# Binding a helical surface of a MerR regulator

A phenylalanine displayed on a helix was the landmark of this site, an aromatic ring with serines, arginines and aspartates in its neighbourhood. It belonged to the target, a DNA-binding transcriptional MerR regulator from Actinomycetes, and its partner was a minibinder of 92 residues. All structures and binding outcomes described here were computed, and none was measured.

Target sequence: MTGVNELYSIGNVARRTCLSVSAIRFYADEGVVTPTGLTDGGFRRYDVHAIARLELVRTLRDLGAGLDDIRRVLAAETTLHDLAVTHLRLVEDRLRQFRARRAALRTSTGPGAASSSSTRTAGRHSGLPRRPACSC

Starting binder sequence: MNRYEQILRLARRIRRRARSLPSGDGVYVIDVTMFDASGRVRATRLLEASDLRDVGMYLADALGDDDDDDDDEEYTFEWSIRFVPDAARAAQ

Computed backbone of the complex, before any changes:
């Protein structure tokens, strides 16, 4: 595509980032991730750089980050590469956390822990997706 | 008024109420129940925020919709907010 970045609608971005349209509007209104442009009708449009920023926002929110922390991380990461590197580190840290939880649960469930353990320990603060959202 | 605008109005009301609460080292605990126009529960959320500026973000994430249409359905909210100092949290 010569000289023109492809732009995506807010609905497409919501599906790709696993954020609600309301959340994406909020981040635009707060200047956290501004739209790349508007249509003549005033509809928000996003390029791949804006989508990458929103994907990182989703991960930071899953980790419990506040708005100021999100702004700070996004301010430090200006290229798609730097965003992707930072995002990968966060995902790997999350995986490490879940592996530790699994190990602790296996210890707590006793000698027969080879069987699948109970999931009754789901906390009310967990950001577990209720659907396979990230495969959008 | 669409759902997003109703959520932002709720966030402003919650922040206004919070001005009468203690502040400092600790967290605000927010309970929200959203009812649709028929009075059915659409969502119940327990949220913790150390910074009241985050309330809009938490509510948009928690109560938002993937619908980009202007939905004029009127929602009703029952909610409370309290401040829990770090000292009280450490004692529990």
């Amino acid at each position: 595509m010569t000289g023109v970045n492809e732009l995506y609608s807010i609905g497409n971005v919501a599906r790709r980032t696993c954020l609600s349209v309301s959340a994406i509007r909020f981040y635009a209104d707060e200047g956290v991730v501004t739209p790349t442009g508007l249509t003549d009708g005033g509809f928000r449009r996003y390029d791949v750089h804006a989508i990458a920023r929103l994907e990182l926002v989703r991960t930071l929110r899953d980790l419990g980050a506040g708005l100021d922390d999100i702004r700070r991380v996004l301010a430090a990461e200006t290229t798609l590469h730097d965003l992707a590197v930072t995002h990968l580190r966060l995902v790997e840290d999350r995986l490490r956390q879940f592996r530790a939880r699994r190990a602790a649960l296996r210890t707590s469930t006793g000698p027969g822990a080879a069987s699948s353990s109970s999931t009754r320990t789901a906390g009310r603060h967990s950001g577990l997706p209720r659907r396979p959202a990230c495969s959008c | 008024m669409n759902r997003y605008e109703q959520i932002l109005r709720l966030a402003r009301r919650i922040r206004r109420r919070a001005r009468s609460l203690p502040s400092g080292d600790g967290v605000y605990v927010i309970d929200v129940t959203m009812f649709d126009a028929s009075g059915r529960v659409r969502a119940t959320r327990l949220l913790e925020a150390s910074d009241l500026r985050d309330v809009g973000m938490y509510l948009a994430d928690a109560l938002g919709d993937d619908d980009d249409d202007d939905d004029d359905e009127e929602y009703t909210f029952e909610w409370s907010i309290r401040f829990v100092p770090d000292a009280a949290r450490a004692a529990q």

In the starting model, the binder's first helix placed Tyr4 against target Ser22, Arg25 and Phe26. Its second helix presented Arg53, Asp54, Met57, Tyr58, Ala60 and Asp61, and the acidic loop that followed reached target Val21 and Arg25. Each mutant carried a single mutation in the best design so far and was compared with that design.

## D61E

In the predictions, D61E seemed to enhance affinity greatly. Binder Asp61, on the second helix, had formed a salt bridge with target Arg61, and glutamate kept that pairing. Elsewhere, binder Tyr4 gained a hydrogen bond to the backbone of target Arg25, while binder Asp54 stopped resting against target Gly66.

Glutamate carries the same charge as aspartate on a side chain one methylene longer, so it may have met the arginine with less strain. This mutant became the best design so far, and Glu61 was carried forward.

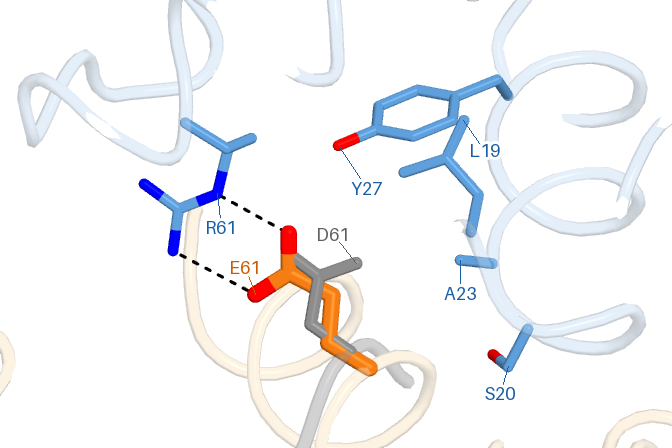
D61E is shown with the old side chain in gray, the new one in orange, and target Leu19, Ser20, Ala23, Tyr27 and Arg61 in blue. Only one of the repeated predictions is pictured each time, with dashes for its possible hydrogen bonds; the discussion ignores those that don't recur across predictions.

## D65F

D65F rendered the binder less potent at binding the target, as modelled. In the loop, binder Asp65 had shared a backbone-to-backbone hydrogen bond with target Val21. Phenylalanine kept it, added backbone hydrogen bonding to target Ser22, and lay against both residues. Binder Ala60 shifted its packing from target Ser22 to Phe26, and binder Tyr4 lost its bond to the backbone of target Arg25.

The bulky ring may have gained its contacts by disturbing better ones nearby. The mutation was dropped.

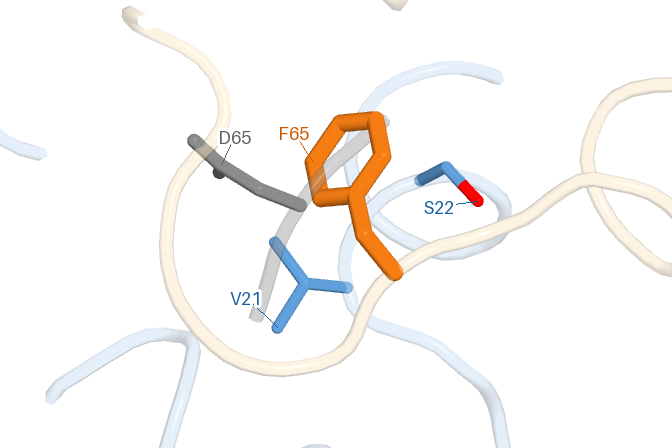
D65F is shown beside target Val21 and Ser22.

## D65N

D65N was expected to leave binding about as it was. With asparagine, the binder's backbone at this position bonded to target Ser22 in place of Val21. Asparagine resembles aspartate in size but is neutral, which suggested that the charge here contributed little. Asp65 stayed.

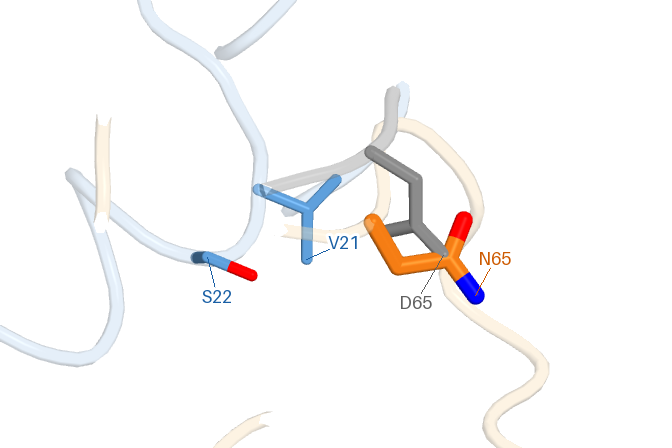
D65N is shown with target Val21 and Ser22.

## E61S

E61S seemed to diminish predicted affinity sharply. The salt bridge to target Arg61 disappeared, and the short serine only grazed target Ser20, Ala23 and Arg131. Binder Ala60 picked up contact with target Phe26, but that was evidently no substitute. A hydroxyl offers neither the charge nor the reach of glutamate, the likely reason for the loss, and Glu61 was retained.

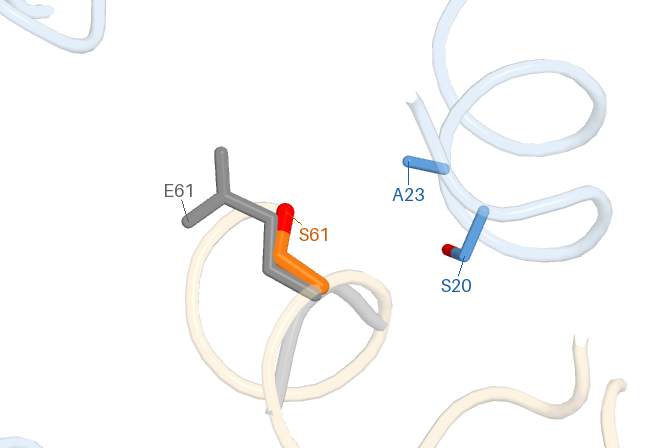
E61S is shown near target Ser20 and Ala23, with the old binder laid onto the new pose.

## Y4H

Y4H rendered the binder far less potent in the model. Binder Tyr4 had lain against target Ser22, Arg25, Phe26 and Asp29, with hydrogen bonds to Asp29 and to the backbone of Arg25 and Phe26. Histidine still touched Arg25 and Phe26 and bonded to Asp29, but it lost the backbone bonds and the remaining packing.

The smaller ring probably could not span the whole patch on the target helix. Tyr4 was kept.

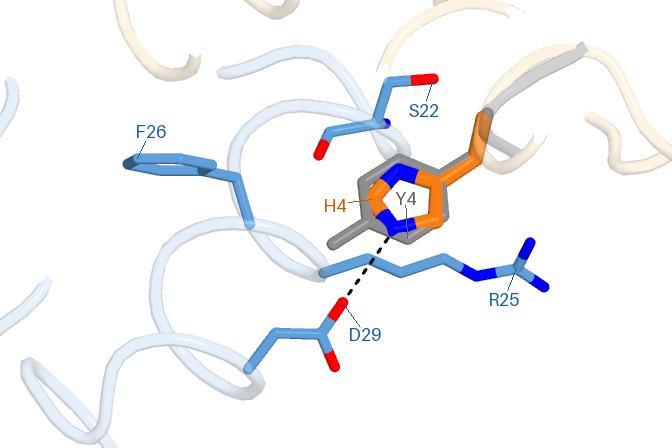
Y4H is shown with target Ser22, Arg25, Phe26 and Asp29, the old binder being laid onto the new pose.

## E61K

E61K was expected to weaken binding severely. Glutamate had paired with target Arg61, whereas the lysine mutant could not be placed reliably on the target, leaving no new contacts to interpret. Charge reversal was the plausible cause, since it would both remove the salt bridge and bring a positive group toward the arginine. The mutation was discarded.

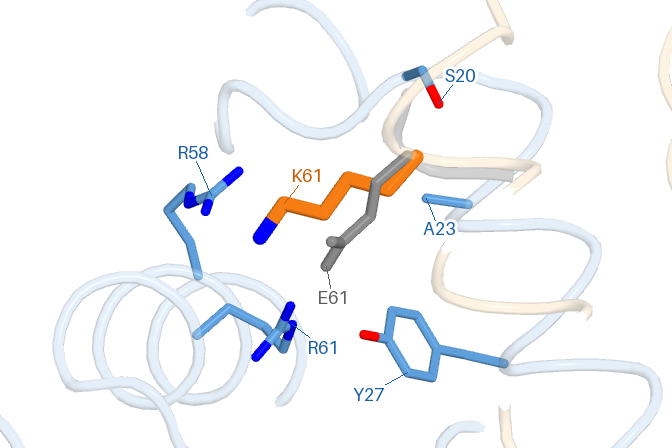
E61K is laid onto the earlier design's pose, with target Ser20, Ala23, Tyr27, Arg58 and Arg61.

## D70Y

D70Y seemed to leave computed affinity intact. In the best design so far, binder Asp70 reached from the loop to form a salt bridge with target Arg25, while tyrosine found no lasting contact with the target.

Salt bridges are not equally valuable. One made from a flexible loop may barely repay the cost of ordering that loop and shedding water. Asp70 remained.

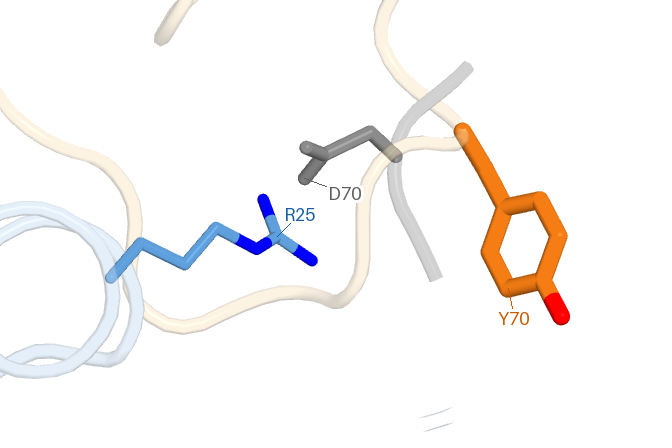
D70Y is shown with target Arg25.

## Y58K

According to the prediction, Y58K rendered the binder much less potent. Binder Tyr58, on the second helix, had leaned on target Arg61, and lysine put a positive charge close to that same arginine. Binder Asp70 also lost its salt bridge with target Arg25, while binder Asp65 gained a backbone hydrogen bond to target Ser22.

An aromatic ring is a good neighbour for arginine's flat, charged tip, so the mutation probably exchanged attraction for repulsion. It was not carried forward.

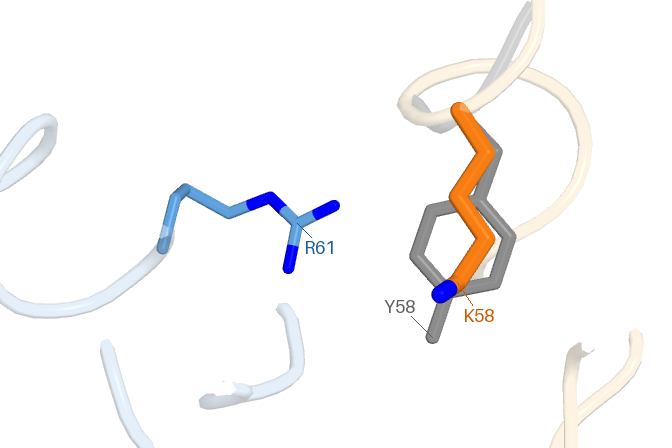
Y58K is shown next to target Arg61.

## R53K

R53K was expected to leave binding essentially unchanged. Binder Arg53, on the second helix, had a salt bridge with target Asp68, and lysine preserved it. Binder Asp54 also regained contact with target Gly66. Either long, positive side chain appeared to serve here, and Arg53 stayed.

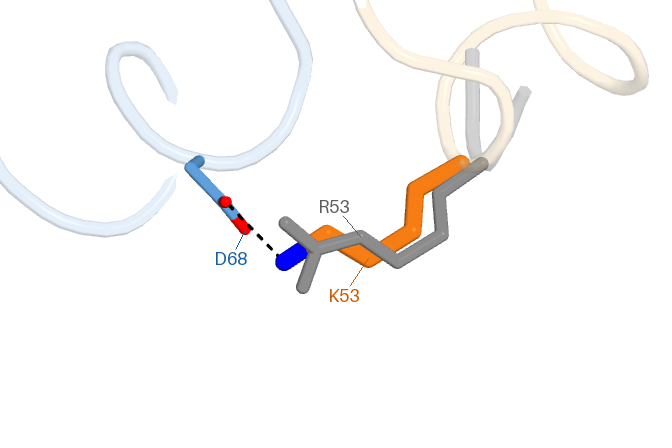
R53K is shown with target Asp68.

## A60G

A60G seemed to diminish modelled affinity drastically. Binder Ala60 had nestled against target Ser22 and made a backbone hydrogen bond to target Ser20. With glycine, no trustworthy arrangement of the complex emerged.

Glycine can still make backbone bonds, so the missing methyl group was the likelier problem. Its removal could have cost a snug contact, loosened the second helix, or both. Ala60 was retained.

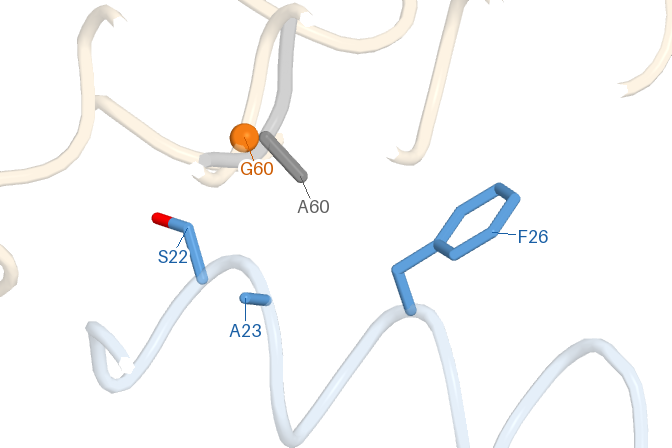
A60G is shown with target Ser22, Ala23 and Phe26.

## M57W

M57W rendered the binder far less potent in the calculations. Binder Met57 had fitted among target Phe26, Tyr27, Arg61, Gly66 and Leu67, linking separate stretches of the target chain. The tryptophan mutant had no dependable binding position.

Methionine is slender and flexible enough to adapt to an irregular hollow. Tryptophan is also hydrophobic, but its rigid rings were probably too large for this one. Met57 was kept.

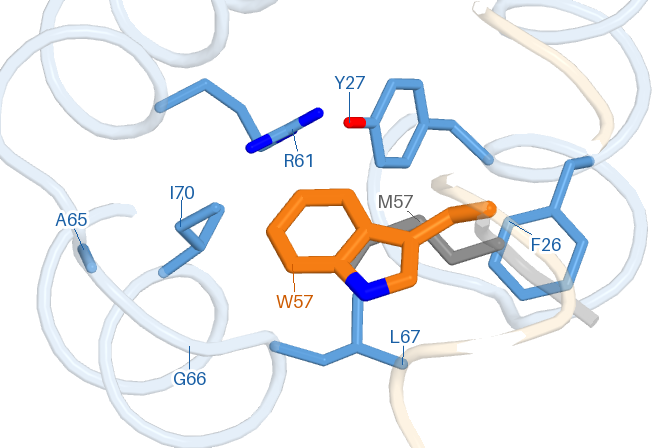
M57W is shown among target Phe26, Tyr27, Arg61, Ala65, Gly66, Leu67 and Ile70.

## Y4F

Y4F was expected to weaken binding greatly. Binder Tyr4 had hydrogen-bonded to target Asp29 and the backbone of target Arg25 and Phe26, and with phenylalanine the placement of the binder became uncertain.

These side chains differ only by a hydroxyl, which pointed to the importance of that group. Together with the histidine mutant, this suggested that the position needed both the full ring and a polar group at its tip. Tyr4 again stayed.

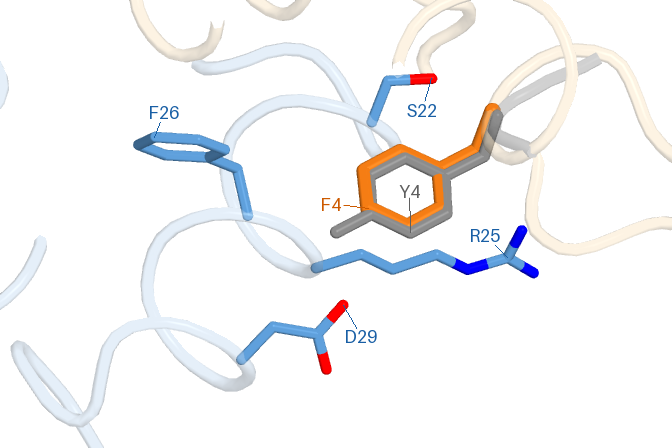
Y4F is laid onto the earlier design's pose, with target Ser22, Arg25, Phe26 and Asp29.

## E61V

E61V seemed to cause a steep fall in predicted affinity. It removed the binder's salt-bridge partner for target Arg61, and the model could not settle on a bound structure. Valine is uncharged, and its branched shape suits helices poorly. Because serine and lysine had also fared badly, loss of the negative charge was the simplest shared explanation. Glu61 remained.

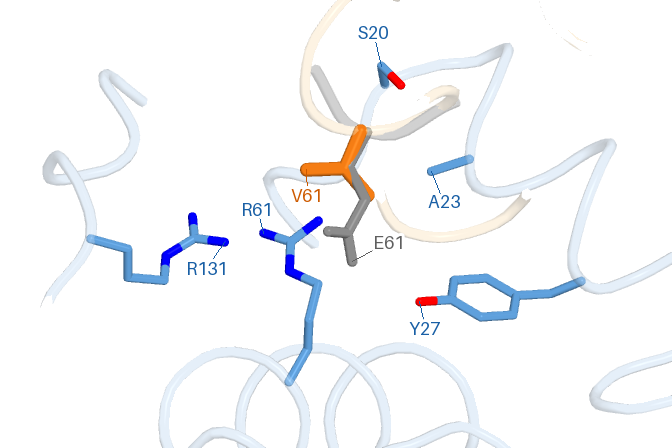
E61V is shown with target Ser20, Ala23, Tyr27, Arg61 and Arg131.

## D51E

D51E rendered the binder less potent, as computed. Binder Asp51, in a loop before the second helix, had sat near the similarly charged target Asp68, whereas glutamate made no consistent target contact. Binder Ala60 gained contact with target Phe26, and binder Glu61 gained a hydrogen bond to target Tyr27.

These changes looked harmless or helpful, so the contacts did not explain the result. The mutation was dropped.

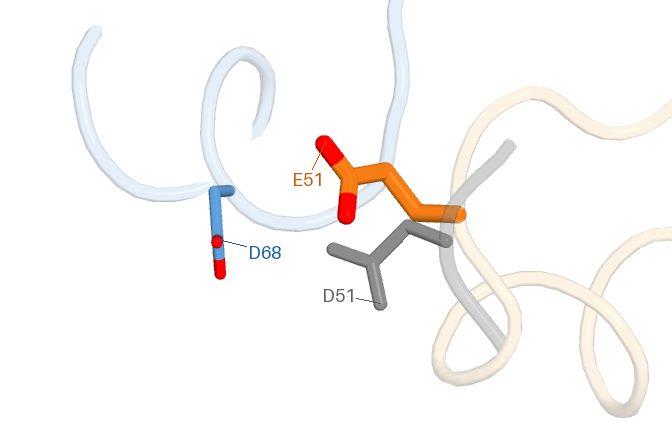
D51E is shown with target Asp68.

## G64D

G64D was expected to weaken binding. Binder Gly64, in the loop after the second helix, had only brushed target Ser20 and Ser22. Aspartate pressed against both and hydrogen-bonded to the side chain and backbone of Ser22, while binder Asp70 lost its salt bridge to target Arg25.

That bridge had appeared dispensable in D70Y, so its loss was an unlikely explanation. Glycine may instead have allowed a loop shape that aspartate strained. Gly64 was kept.

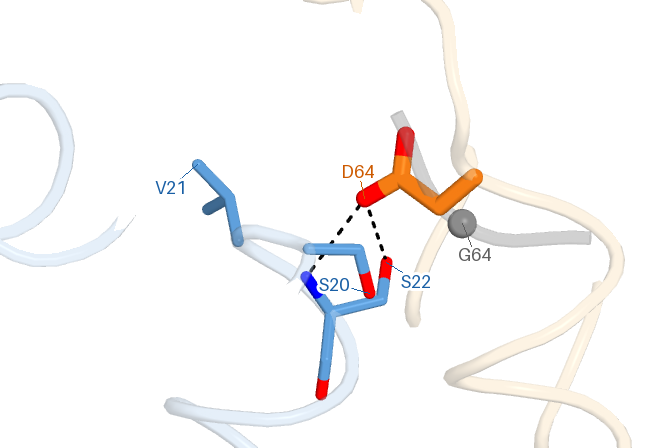
G64D is shown beside target Ser20, Val21 and Ser22.

## D65T

D65T seemed to leave affinity intact in the model. Threonine preserved the binder's main-chain hydrogen bond with target Val21 and added a backbone bond to target Ser22. As with asparagine, the result fitted a position that worked through its backbone and accepted modest side chains. Asp65 was retained.

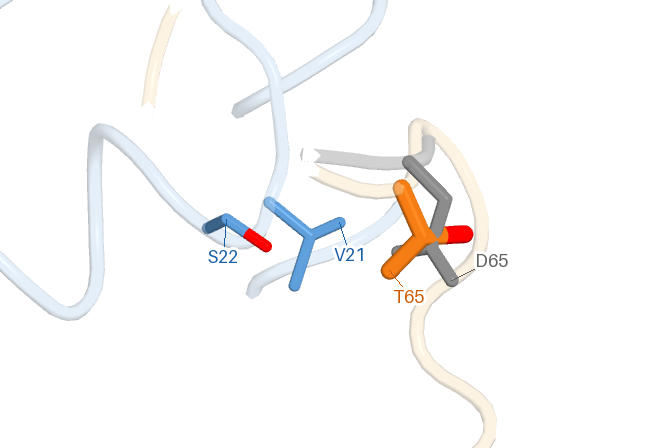
D65T is shown with target Val21 and Ser22.

## G56P

G56P rendered the binder more potent at binding the target, by prediction. Binder Gly56, in the second helix, had scarcely reached target Phe26, while proline sat against the aromatic ring.

Proline's ring offers a compact nonpolar surface that pairs well with aromatic side chains, and it restricts a backbone that glycine leaves mobile. Either effect could have helped. Proline often disrupts helices, but it may have been tolerated because it lay early in this one. The mutant became the best design so far, carrying D61E+G56P.

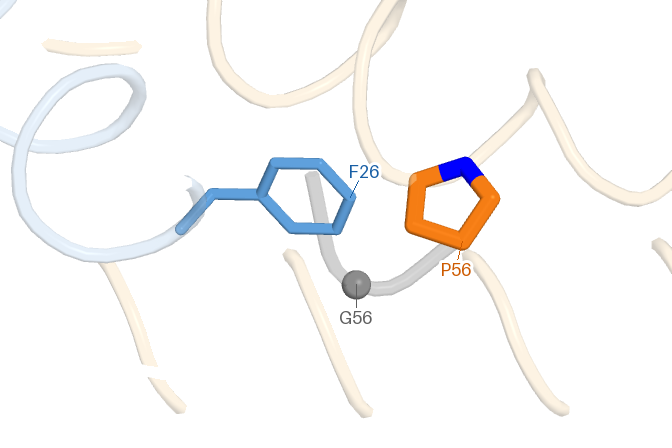
G56P is shown next to target Phe26.

## D65G

D65G was expected to leave binding much as it was. Glycine maintained the backbone hydrogen bond with target Val21, although binder Tyr4 lost its bond to the backbone of target Phe26 and binder Asp68 lost its salt bridge with target Arg25. That the whole side chain could go supported the idea that the main chain did the work here. The mutation was not adopted.

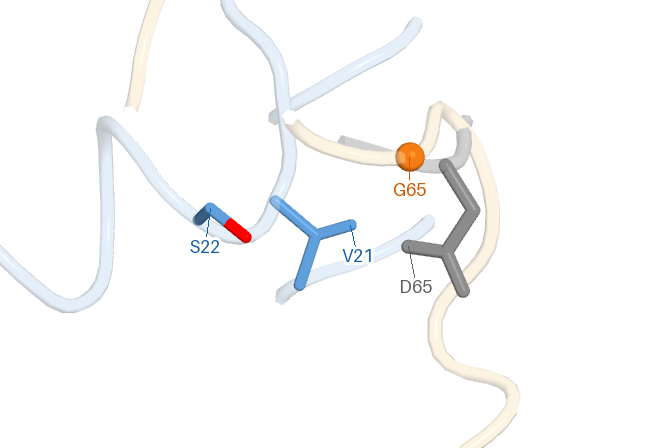
D65G is shown with target Val21 and Ser22.

## L8M

L8M seemed to leave predicted affinity intact. Binder Leu8, on the first helix, had made only glancing contact with target Phe26. Methionine settled against that ring, while binder Tyr4 lost its hydrogen bond to the backbone of the same target residue. The gain and loss may have cancelled, or both may have been minor. Leu8 stayed.

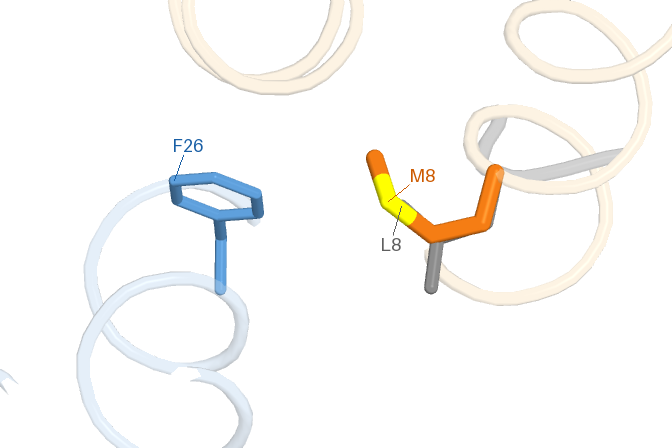
L8M is shown beside target Phe26.

## The final design: D61E+G56P

The best design overall combined D61E+G56P. It was predicted to bind far better than the starting design, and its interface was modelled with confidence.

Final binder sequence: MNRYEQILRLARRIRRRARSLPSGDGVYVIDVTMFDASGRVRATRLLEASDLRDVPMYLAEALGDDDDDDDDEEYTFEWSIRFVPDAARAAQ

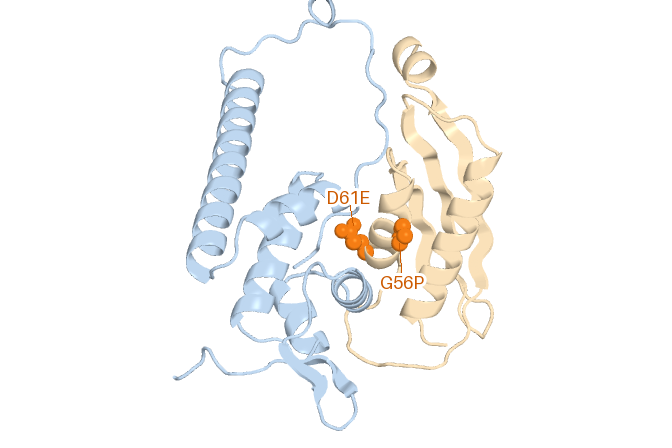
The whole final complex is shown with the target in pale blue, the binder in pale orange, and the side chains changed by D61E+G56P as orange spheres.

## What this target wanted from a binder

Around target Arg61, the predictions favored an acid at binder position 61, with glutamate well ahead of aspartate, and the aromatic Tyr58 alongside. Around target Phe26, they favored the flexible, nonpolar Met57 and the compact Pro56 of the binder, together with its Tyr4, whose ring and hydroxyl both appeared necessary. Beside target Ser22, binder Ala60 was strongly preferred to glycine.

The edges were more permissive. Arginine or lysine served at binder position 53, binder position 65 accepted small or polar residues, and the mutations tried at binder positions 8 and 70 made little predicted difference.

The predictions argued against lysine near target Arg61, loss of the acid at binder position 61, bulky rings at binder positions 57 and 65, and aspartate in place of binder Gly64. They also disfavored glutamate at binder position 51, for no evident reason. Added contacts alone were a poor guide, and the favored mutations were modest ones that kept the central interactions while appearing to refine the fit to target Arg61 and Phe26.